Nanobody design against the CARD-like caspase of Singapore grouper iridovirus

The target was the CARD-like caspase of Singapore grouper iridovirus, in a sequence that may represent only one domain of the protein. The binder was a nanobody (VHH) of 117 residues.

Target sequence: MYTSNCMLKRRRTFIERSSESTVVGIIKRMQEIGVINRGEACEIMECNPTRADKARRIIDSVRKKGNCACTVFVREIMTMDQELAVLMELE

Starting nanobody: DVQLVESGGGVVQPGGSLRLSCVASGYTVSNLLLGWYRQAPGKEREKVAHIFPDGSTRYADSAKGRFTISRDESKNTVYLQMNSLRPEDTAAYYCRAIIRGSRYDYWGQGTLVTVSS

A model of the two together, with the target as the first chain:
């Protein structure tokens, strides 16, 4: 179980070190799983022009949605981008 | 597919040194995040050291100052130089490779290191 506080500690690394493909992929996975709805996903993608802005918005949105959302977010990072998981100390 | 073959493990006295080698095939080591992990009997597998595609390195606290991770692109090999070995370093050591942008990782079969007086 990963908490909102655990994600807060890892926030800077996620924002600074994530790739565009991982950020976009994570947003799509969070929508597919139901952590964010279609409107939220579209807002993040359309209203945030840089990779870093998208990264900031998705991790902050997930943190606000609670510990279960954070656990799913971590699981998807570990599945999708194992280099980032190492950088974020998620293993 | 990436294949990883570790070697260099053995029995050594406390204070001794060993160099572990991991030969990679299937991908160039400069495109891989490479790491060493270890698992002592009855314990969870733990990180030891990583070398990133850009050449930067990270170490677990237990390894800092004693162990050095490096790679040789001409031999497609990653190394772990272990100095000042202690009994608590006794473990099976595993090489791990992560392909940049991939969801897959690869592990070697491991090499045993025993530090015993």
């Amino acid at each position: 179980m990963y908490t909102s506080n655990c994600m807060l500690k890892r926030r800077r690394t996620f924002i600074e070190r994530s790739s565009e493909s991982t950020v976009v992929g994570i947003i799509k996975r969070m929508q597919e799983i139901g952590v964010i709805n279609r409107g939220e996903a579209c807002e993040i993608m359309e209203c945030n022009p840089t990779r870093a802005d998208k990264a900031r918005r998705i991790i902050d949105s997930v943190r606000k949605k609670g510990n279960c959302a954070c656990t799913v977010f971590v699981r998807e990072i570990m599945t999708m981008d194992q280099e980032l998981a190492v950088l974020m100390e998620l293993e | 597919d990436v294949q990883l073959v570790e070697s260099g493990g053995g029995v050594v006295q406390p204070g001794g040194s060993l160099r572990l080698s991991c030969v990679a095939s299937g991908y160039t080591v400069s495109n891989l995040l490479l790491g060493w992990y270890r698992q002592a009997p009855g314990k969870e597998r733990e990180k030891v050291a990583h070398i990133f595609p850009d050449g930067s390195t990270r170490y677990a606290d237990s390894a800092k100052g004693r162990f050095t991770i490096s790679r040789d692109e001409s031999k497609n090999t990653v190394y772990l130089q272990m100095n000042s070995l202690r009994p608590e370093d006794t473990a099976a050591y595993y090489c791990r490779a992560i392909i940049r942008g991939s969801r897959y990782d690869y592990w070697g079969q491991g090499t045993l290191v025993t530090v015993s007086s």

The site on the target comprised the helical residues S21, T22, M80, Q82, E83, V86 and L87, together with the loop residues S19, D81, E89 and E91. It thus mixed acidic and polar side chains with a small hydrophobic patch. Numbering is sequential along each chain and follows no antibody scheme.

Every structure and outcome here was computed, and none rests on a binding experiment. In each round a script made one or two mutations in the parent, the best nanobody up to that point, and the variant was compared with that parent.

Round 1 tested D105S in CDR3. The starting nanobody had no reliable pose, so no contacts could be assigned to D105. The variant was superior by the score and became the parent. S105 hydrogen-bonded to target Q82 through both its backbone and its side chain. A small neutral residue probably suited this acidic part of the target better than a carboxylate did.

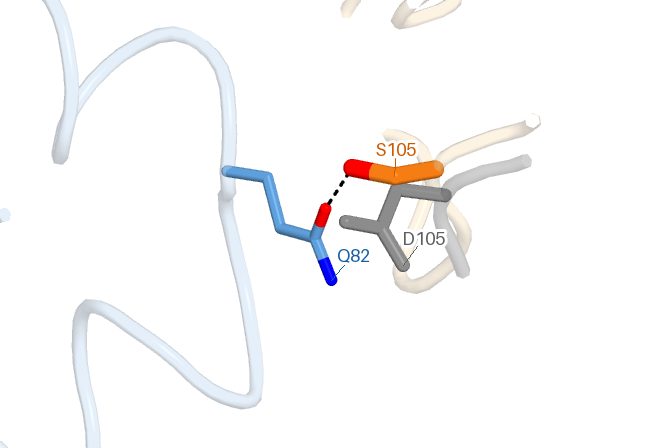
D105S beside target Q82, with the old side chain in gray, the new one in orange and target residues in blue. The close-ups each come from a single predicted structure, whose polar contacts are dashed; only those that persist from model to model count as bonds in the text.

Round 2 made S105N, replacing the serine whose backbone and hydroxyl both bonded to target Q82. Computed binding went down, and the serine stayed. The variant could not be placed on the target with confidence. Since asparagine is uncharged, the result suggested that size or shape also mattered here.

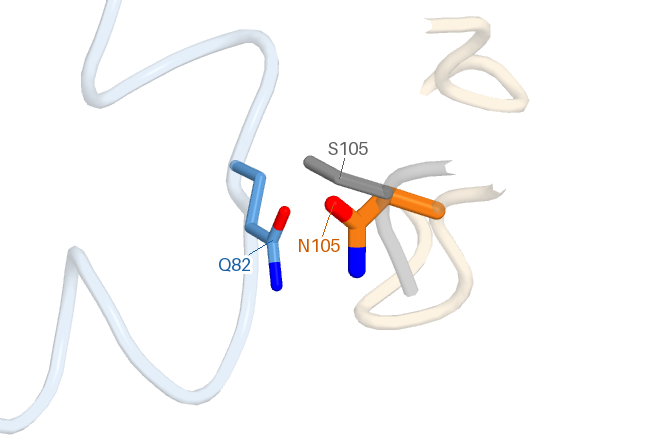
S105N shown with target Q82.

Round 3 combined F52L in CDR2 with Y104H in CDR3. F52 had rested against target V86 and L87, while Y104 only grazed target Q82. Predicted affinity was about the same, and neither mutation was kept. L52 still met L87, but H104 had no stable partner. Binder L33 also lost its packing against target E83, and binder R58 its hydrogen bond to the backbone of target L87. Apparently neither aromatic residue was essential.

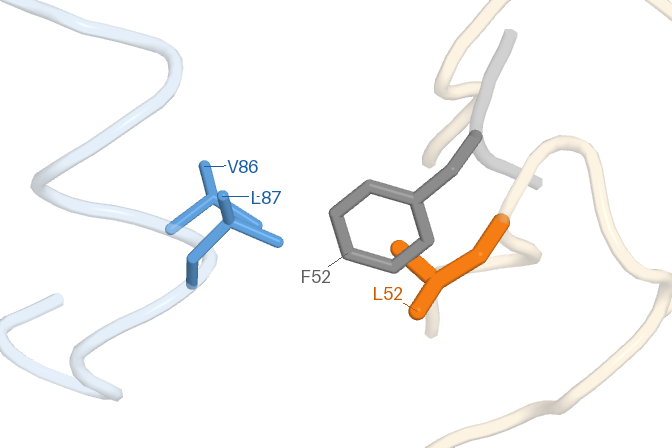
F52L shown with target V86 and L87.

Round 4 paired S102G with S105D, both in CDR3. S102 had brushed target D81 and Q82, and S105 was hydrogen-bonded to Q82. The pair was predicted to impair binding and was dropped. No dependable pose remained. The return of the starting aspartate was a plausible cause, although glycine may also have loosened the loop.

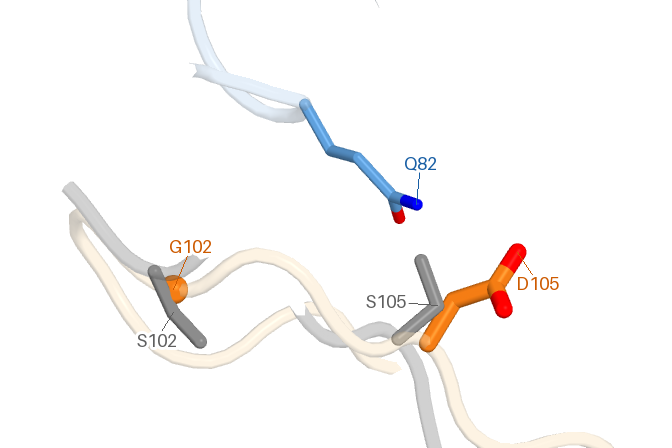
S102G and S105D near target Q82.

Round 5 introduced H50D and R58I in CDR2. H50 had packed against target V86, and R58 had a hydrogen bond to the backbone of target L87 and a salt bridge with target E89. Predicted affinity fell sharply, so the parent stood. The variant had no well-defined pose. Adding a negative charge while removing a positive one probably sat badly with the acidic site, but the two effects could not be separated.

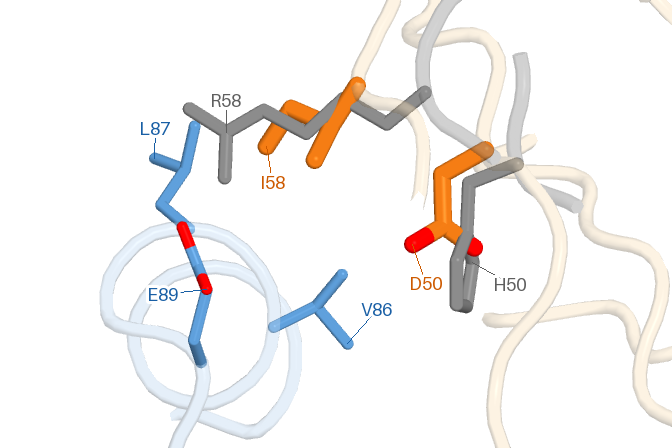
H50D and R58I with target V86, L87 and E89.

In round 6, H50N alone replaced the histidine lying against target V86. Computed binding held roughly level, and the mutation was not adopted. N50 made only light contact with V86, which suggested that the histidine's packing contributed little.

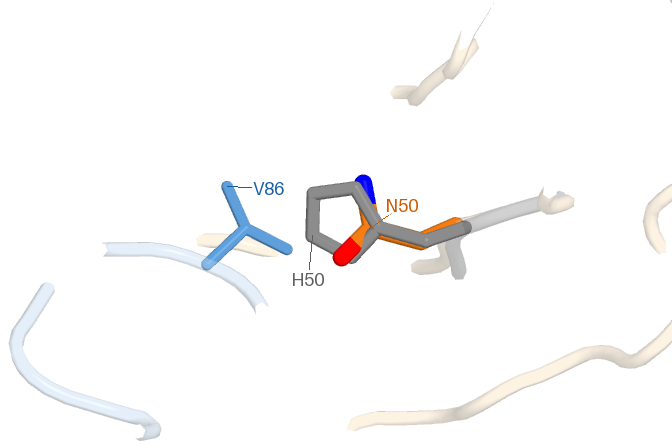
H50N beside target V86.

Round 7 tried L33W in CDR1, where the leucine had packed against target E83 and V86. The modelled interface deteriorated severely, and L33 was retained. No convincing pose was found. Tryptophan is hydrophobic too, but its broad, rigid ring was probably too large for the space.

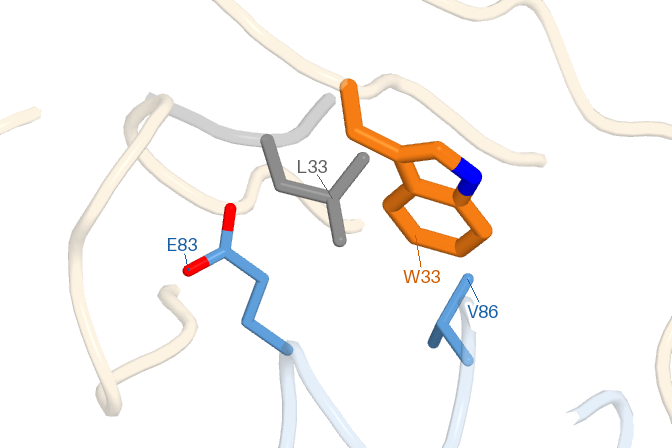
L33W with target E83 and V86.

Round 8 made R103K in CDR3, at a residue whose backbone hydrogen-bonded to target Q82. The score hardly moved, and the parent was unchanged. K103 made the same bond, as might be expected when a contact uses the main chain and the replacement keeps the charge.

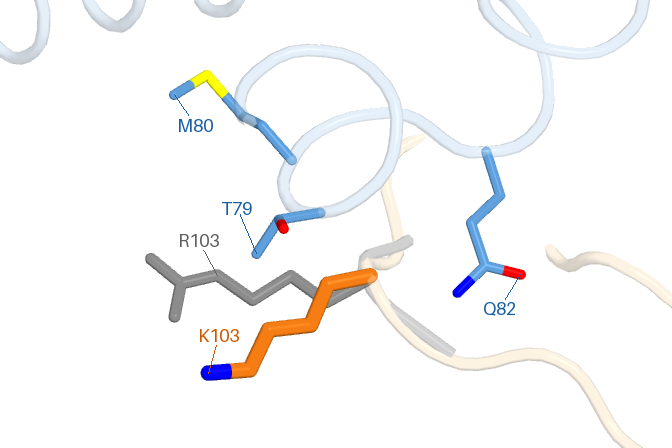
R103K near target T79, M80 and Q82.

Round 9 tested S105G, removing the hydroxyl that bonded to target Q82 alongside the serine's backbone. Predicted affinity was essentially unchanged, and serine was carried on. G105 kept the backbone bond to Q82. The hydroxyl therefore looked dispensable, and the gain in round 1 may have come mainly from replacing aspartate with something small and neutral.

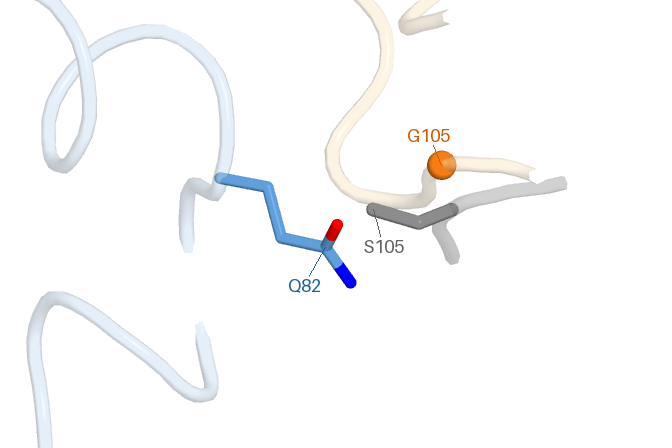
S105G next to target Q82.

Round 10 combined F52L and P53Y in CDR2. F52 had packed against target V86 and L87, whereas P53 had no lasting contact. The modelled interface improved, and both mutations entered the parent. L52 had no consistent contact, but Y53 hydrogen-bonded to target E83. Binder R103 also gained packing against target D81 and a bond between its backbone and that of target Q82. The tyrosine's reach to a carboxylate offered a likely explanation, although this round could not divide the credit between the mutations.

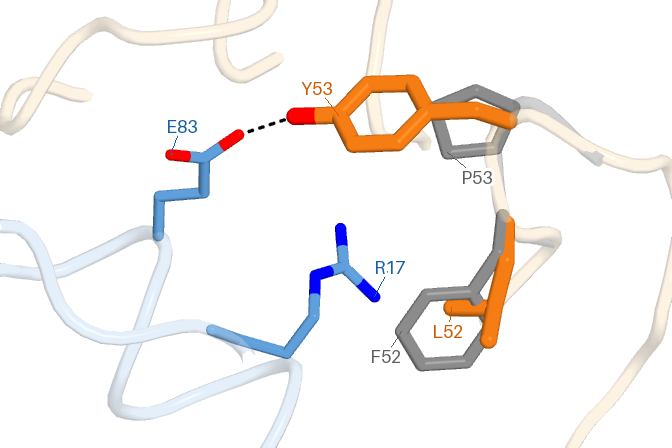
F52L and P53Y with target R17 and E83, the earlier nanobody overlaid on the variant's pose.

Round 11 made Y53F, deleting the hydroxyl from the tyrosine bonded to target E83. The variant was inferior by the score and was set aside. F53 merely packed against E83. Binder K47 gained a contact with target E91, but framework residue Y37 lost its hydrogen bond to E91, and R103 lost both contacts gained in round 10. The hydroxyl thus appeared to matter, perhaps by steadying the whole pose.

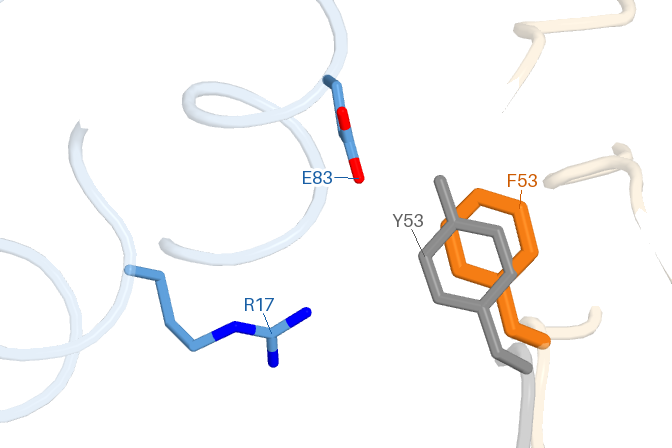
Y53F with target R17 and E83.

Round 12 returned to R103K. In this parent, R103 hydrogen-bonded to target S21, packed against target D81 and shared a backbone-to-backbone bond with target Q82. This time predicted affinity rose, and the lysine was kept. K103 made the same contacts, so these did not explain the gain. The contrast with round 8 suggested that the effect depended on the CDR2 changes made in between.

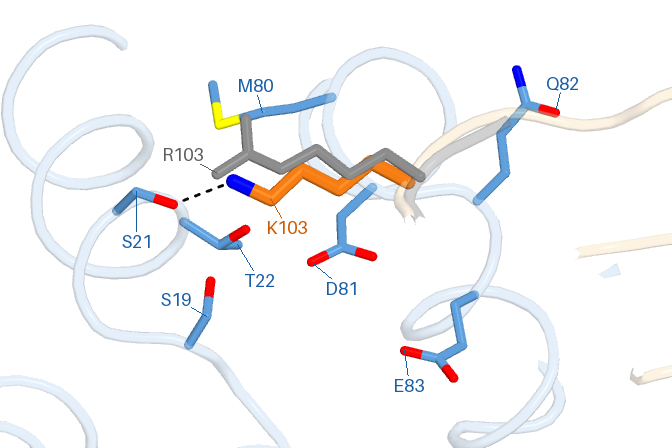
R103K among target S19, S21, T22 and M80 to E83.

Round 13 brought together R58E and S105K. R58 now hydrogen-bonded to the backbone of target V86 and lay against target E89, while S105 still bonded to target Q82. Computed binding went down steeply, and both mutations were discarded. The variant had no trustworthy pose. Glutamate may have been repelled by E89, and lysine may have crowded a position that preferred small residues; either could have been responsible.

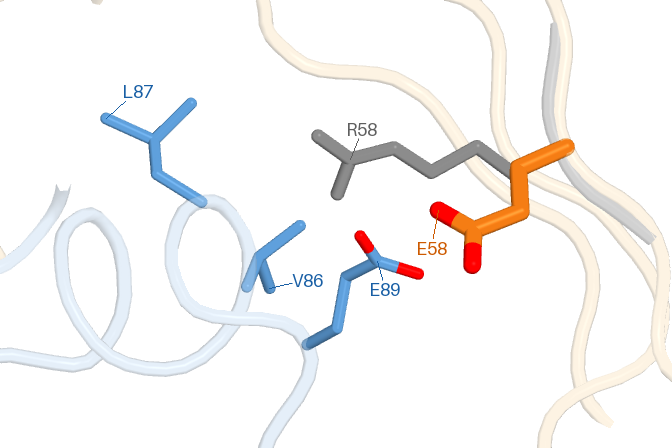
R58E with target V86, L87 and E89, the variant overlaid on the parent's pose.

Round 14 paired K103R with S105N. K103 had contacted target S21, D81 and Q82, and S105 had bonded to Q82 through backbone and side chain. The modelled interface deteriorated, leaving the parent in place. R103 had no persistent contact, N105 bonded to Q82 without the backbone interaction, and binder I98 no longer packed against Q82. Each substitution had been the poorer choice in an earlier comparison, so both may have helped to displace CDR3.

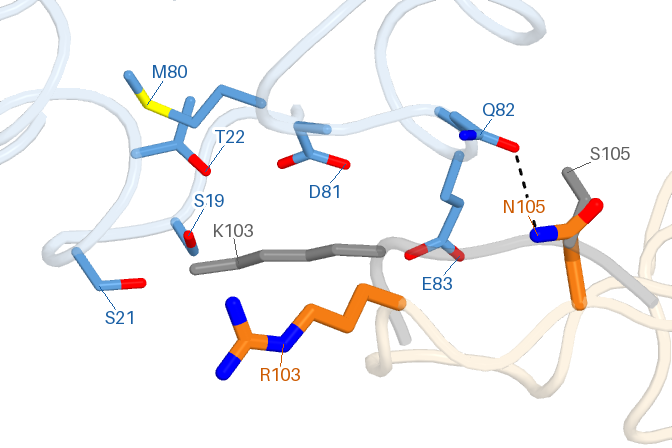
K103R and S105N with target S19, S21, T22 and M80 to E83.

Round 15 tested L33F, at a leucine now nestled against target V86 and L87. It was predicted to impair binding greatly and was not kept. F33 packed against target E83 and V86, and binder K103 gained a backbone bond to target Q82. However, three binder residues lost contacts with the target: Y37 its bond to E91, H50 its packing on V86, and R58 its bond to the V86 backbone. As with tryptophan, the ring was probably too bulky and pushed neighbouring residues away from the target.

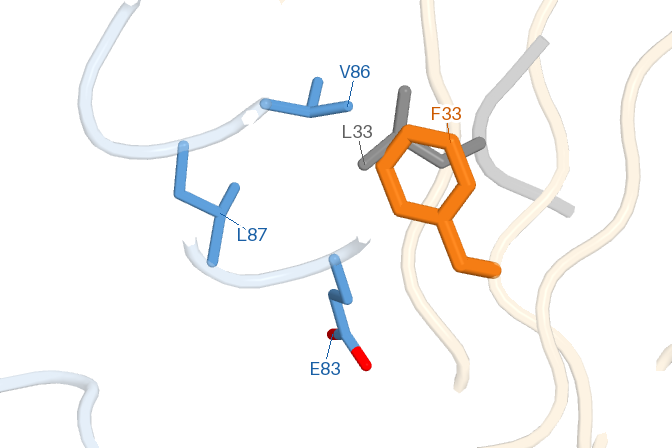
L33F with target E83, V86 and L87.

In round 16, R96Y replaced a CDR3 arginine that hydrogen-bonded to target Q82 and formed a salt bridge with target E91. The variant was far inferior by the score, and R96 remained. Y96 made neither interaction and only skimmed target V86. Tyrosine evidently could not stand in for a long, charged side chain serving two polar partners.

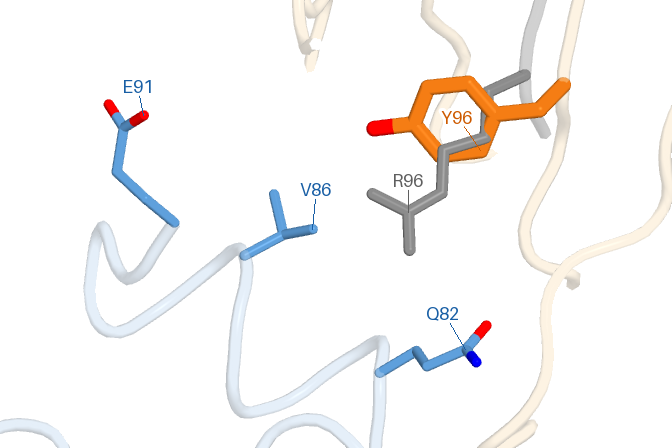
R96Y with target Q82, V86 and E91.

Round 17 made R58I on its own, changing the arginine that bonded to the backbone of target V86 and rested against target E89. Predicted affinity fell, and the arginine was retained. I58 still packed against E89 but could not supply the hydrogen bond. Losing that donor, along with a positive charge near a glutamate, was the likely cost.

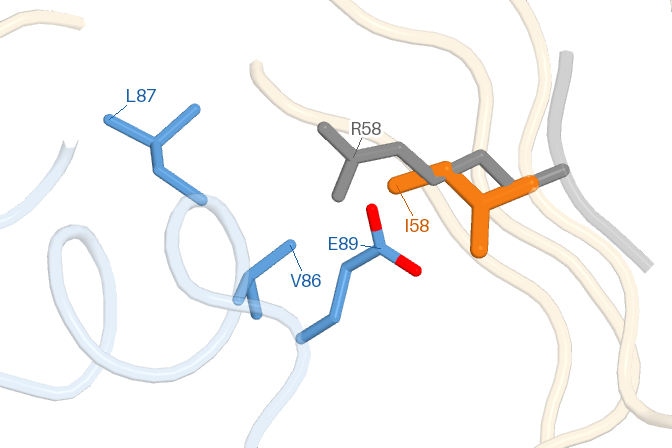
R58I with target V86, L87 and E89.

Round 18 combined L33F with I98K in CDR3. L33 had packed against target V86 and L87, and I98 against target Q82 and E83. The modelled interface deteriorated badly, and the pair was rejected. No reliable pose emerged. L33F alone had already caused a large drop, so the round said little about lysine at 98 beyond its failure to compensate.

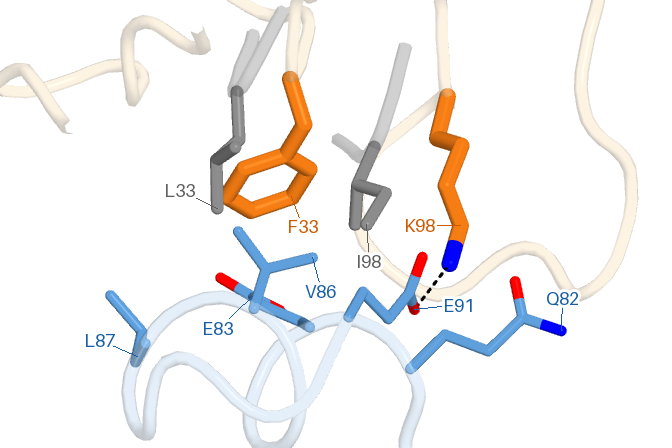
L33F and I98K with target Q82, E83, V86, L87 and E91.

Round 19 revisited H50N, with the histidine still packed against target V86. The mutation was predicted to improve binding and was adopted. N50 made only a glancing contact with V86, just as in round 6, so the contacts did not account for the gain. The smaller side chain may have fitted better after the intervening changes.

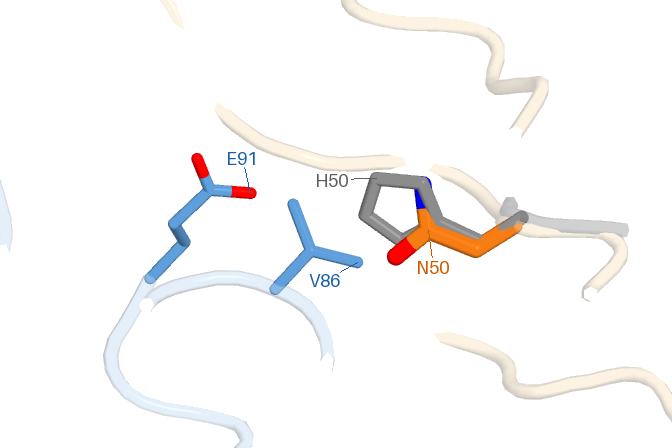
H50N with target V86 and E91.

The round 19 variant was the best design overall, carrying H50N, F52L, P53Y, R103K and D105S. It was far superior to the starting nanobody by the score, although its predicted interface was only moderately confident.

Final nanobody: DVQLVESGGGVVQPGGSLRLSCVASGYTVSNLLLGWYRQAPGKEREKVANILYDGSTRYADSAKGRFTISRDESKNTVYLQMNSLRPEDTAAYYCRAIIRGSKYSYWGQGTLVTVSS

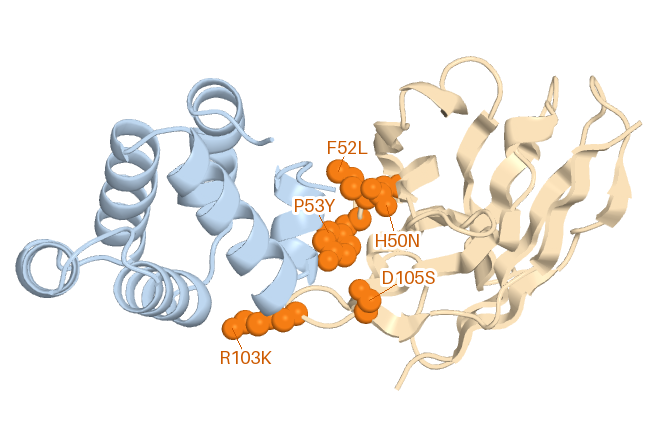
The whole final complex, with the target in pale blue, the nanobody in pale orange and side chains that differ from the start as orange spheres.

Taken together, the predictions favored a binder that surrounded target Q82 with hydrogen bonds from CDR3. These came from R96, the backbone of K103, and S105, while I98 packed against Q82 and target E83. Position 105 did best with a small neutral residue, serine or glycine. Lysine was preferred at 103 once CDR2 had changed, and it also reached target S21 and D81.

The target's glutamates were best met by hydrogen-bond donors and positive charges. On the binder, Y53 and the G101 backbone bonded to E83, Y37 and R96 engaged E91, and R58 lay against E89 while bonding to the backbone of target V86 and L87. The hydrophobic side chains of V86 and L87 suited a leucine at binder position 33. Nearby, asparagine at 50 was favored only in the later parent, and position 52 did not need a ring.

The predictions argued against aromatic bulk at 33, aspartate or asparagine at 105, removal of the Y53 hydroxyl, and replacement of R58 or R96. Every variant that added an acidic residue also fared worse, though each carried a second mutation. For this target, they favored compact side chains where space appeared tight, and long hydrogen-bond donors where a carboxylate or backbone lay within reach.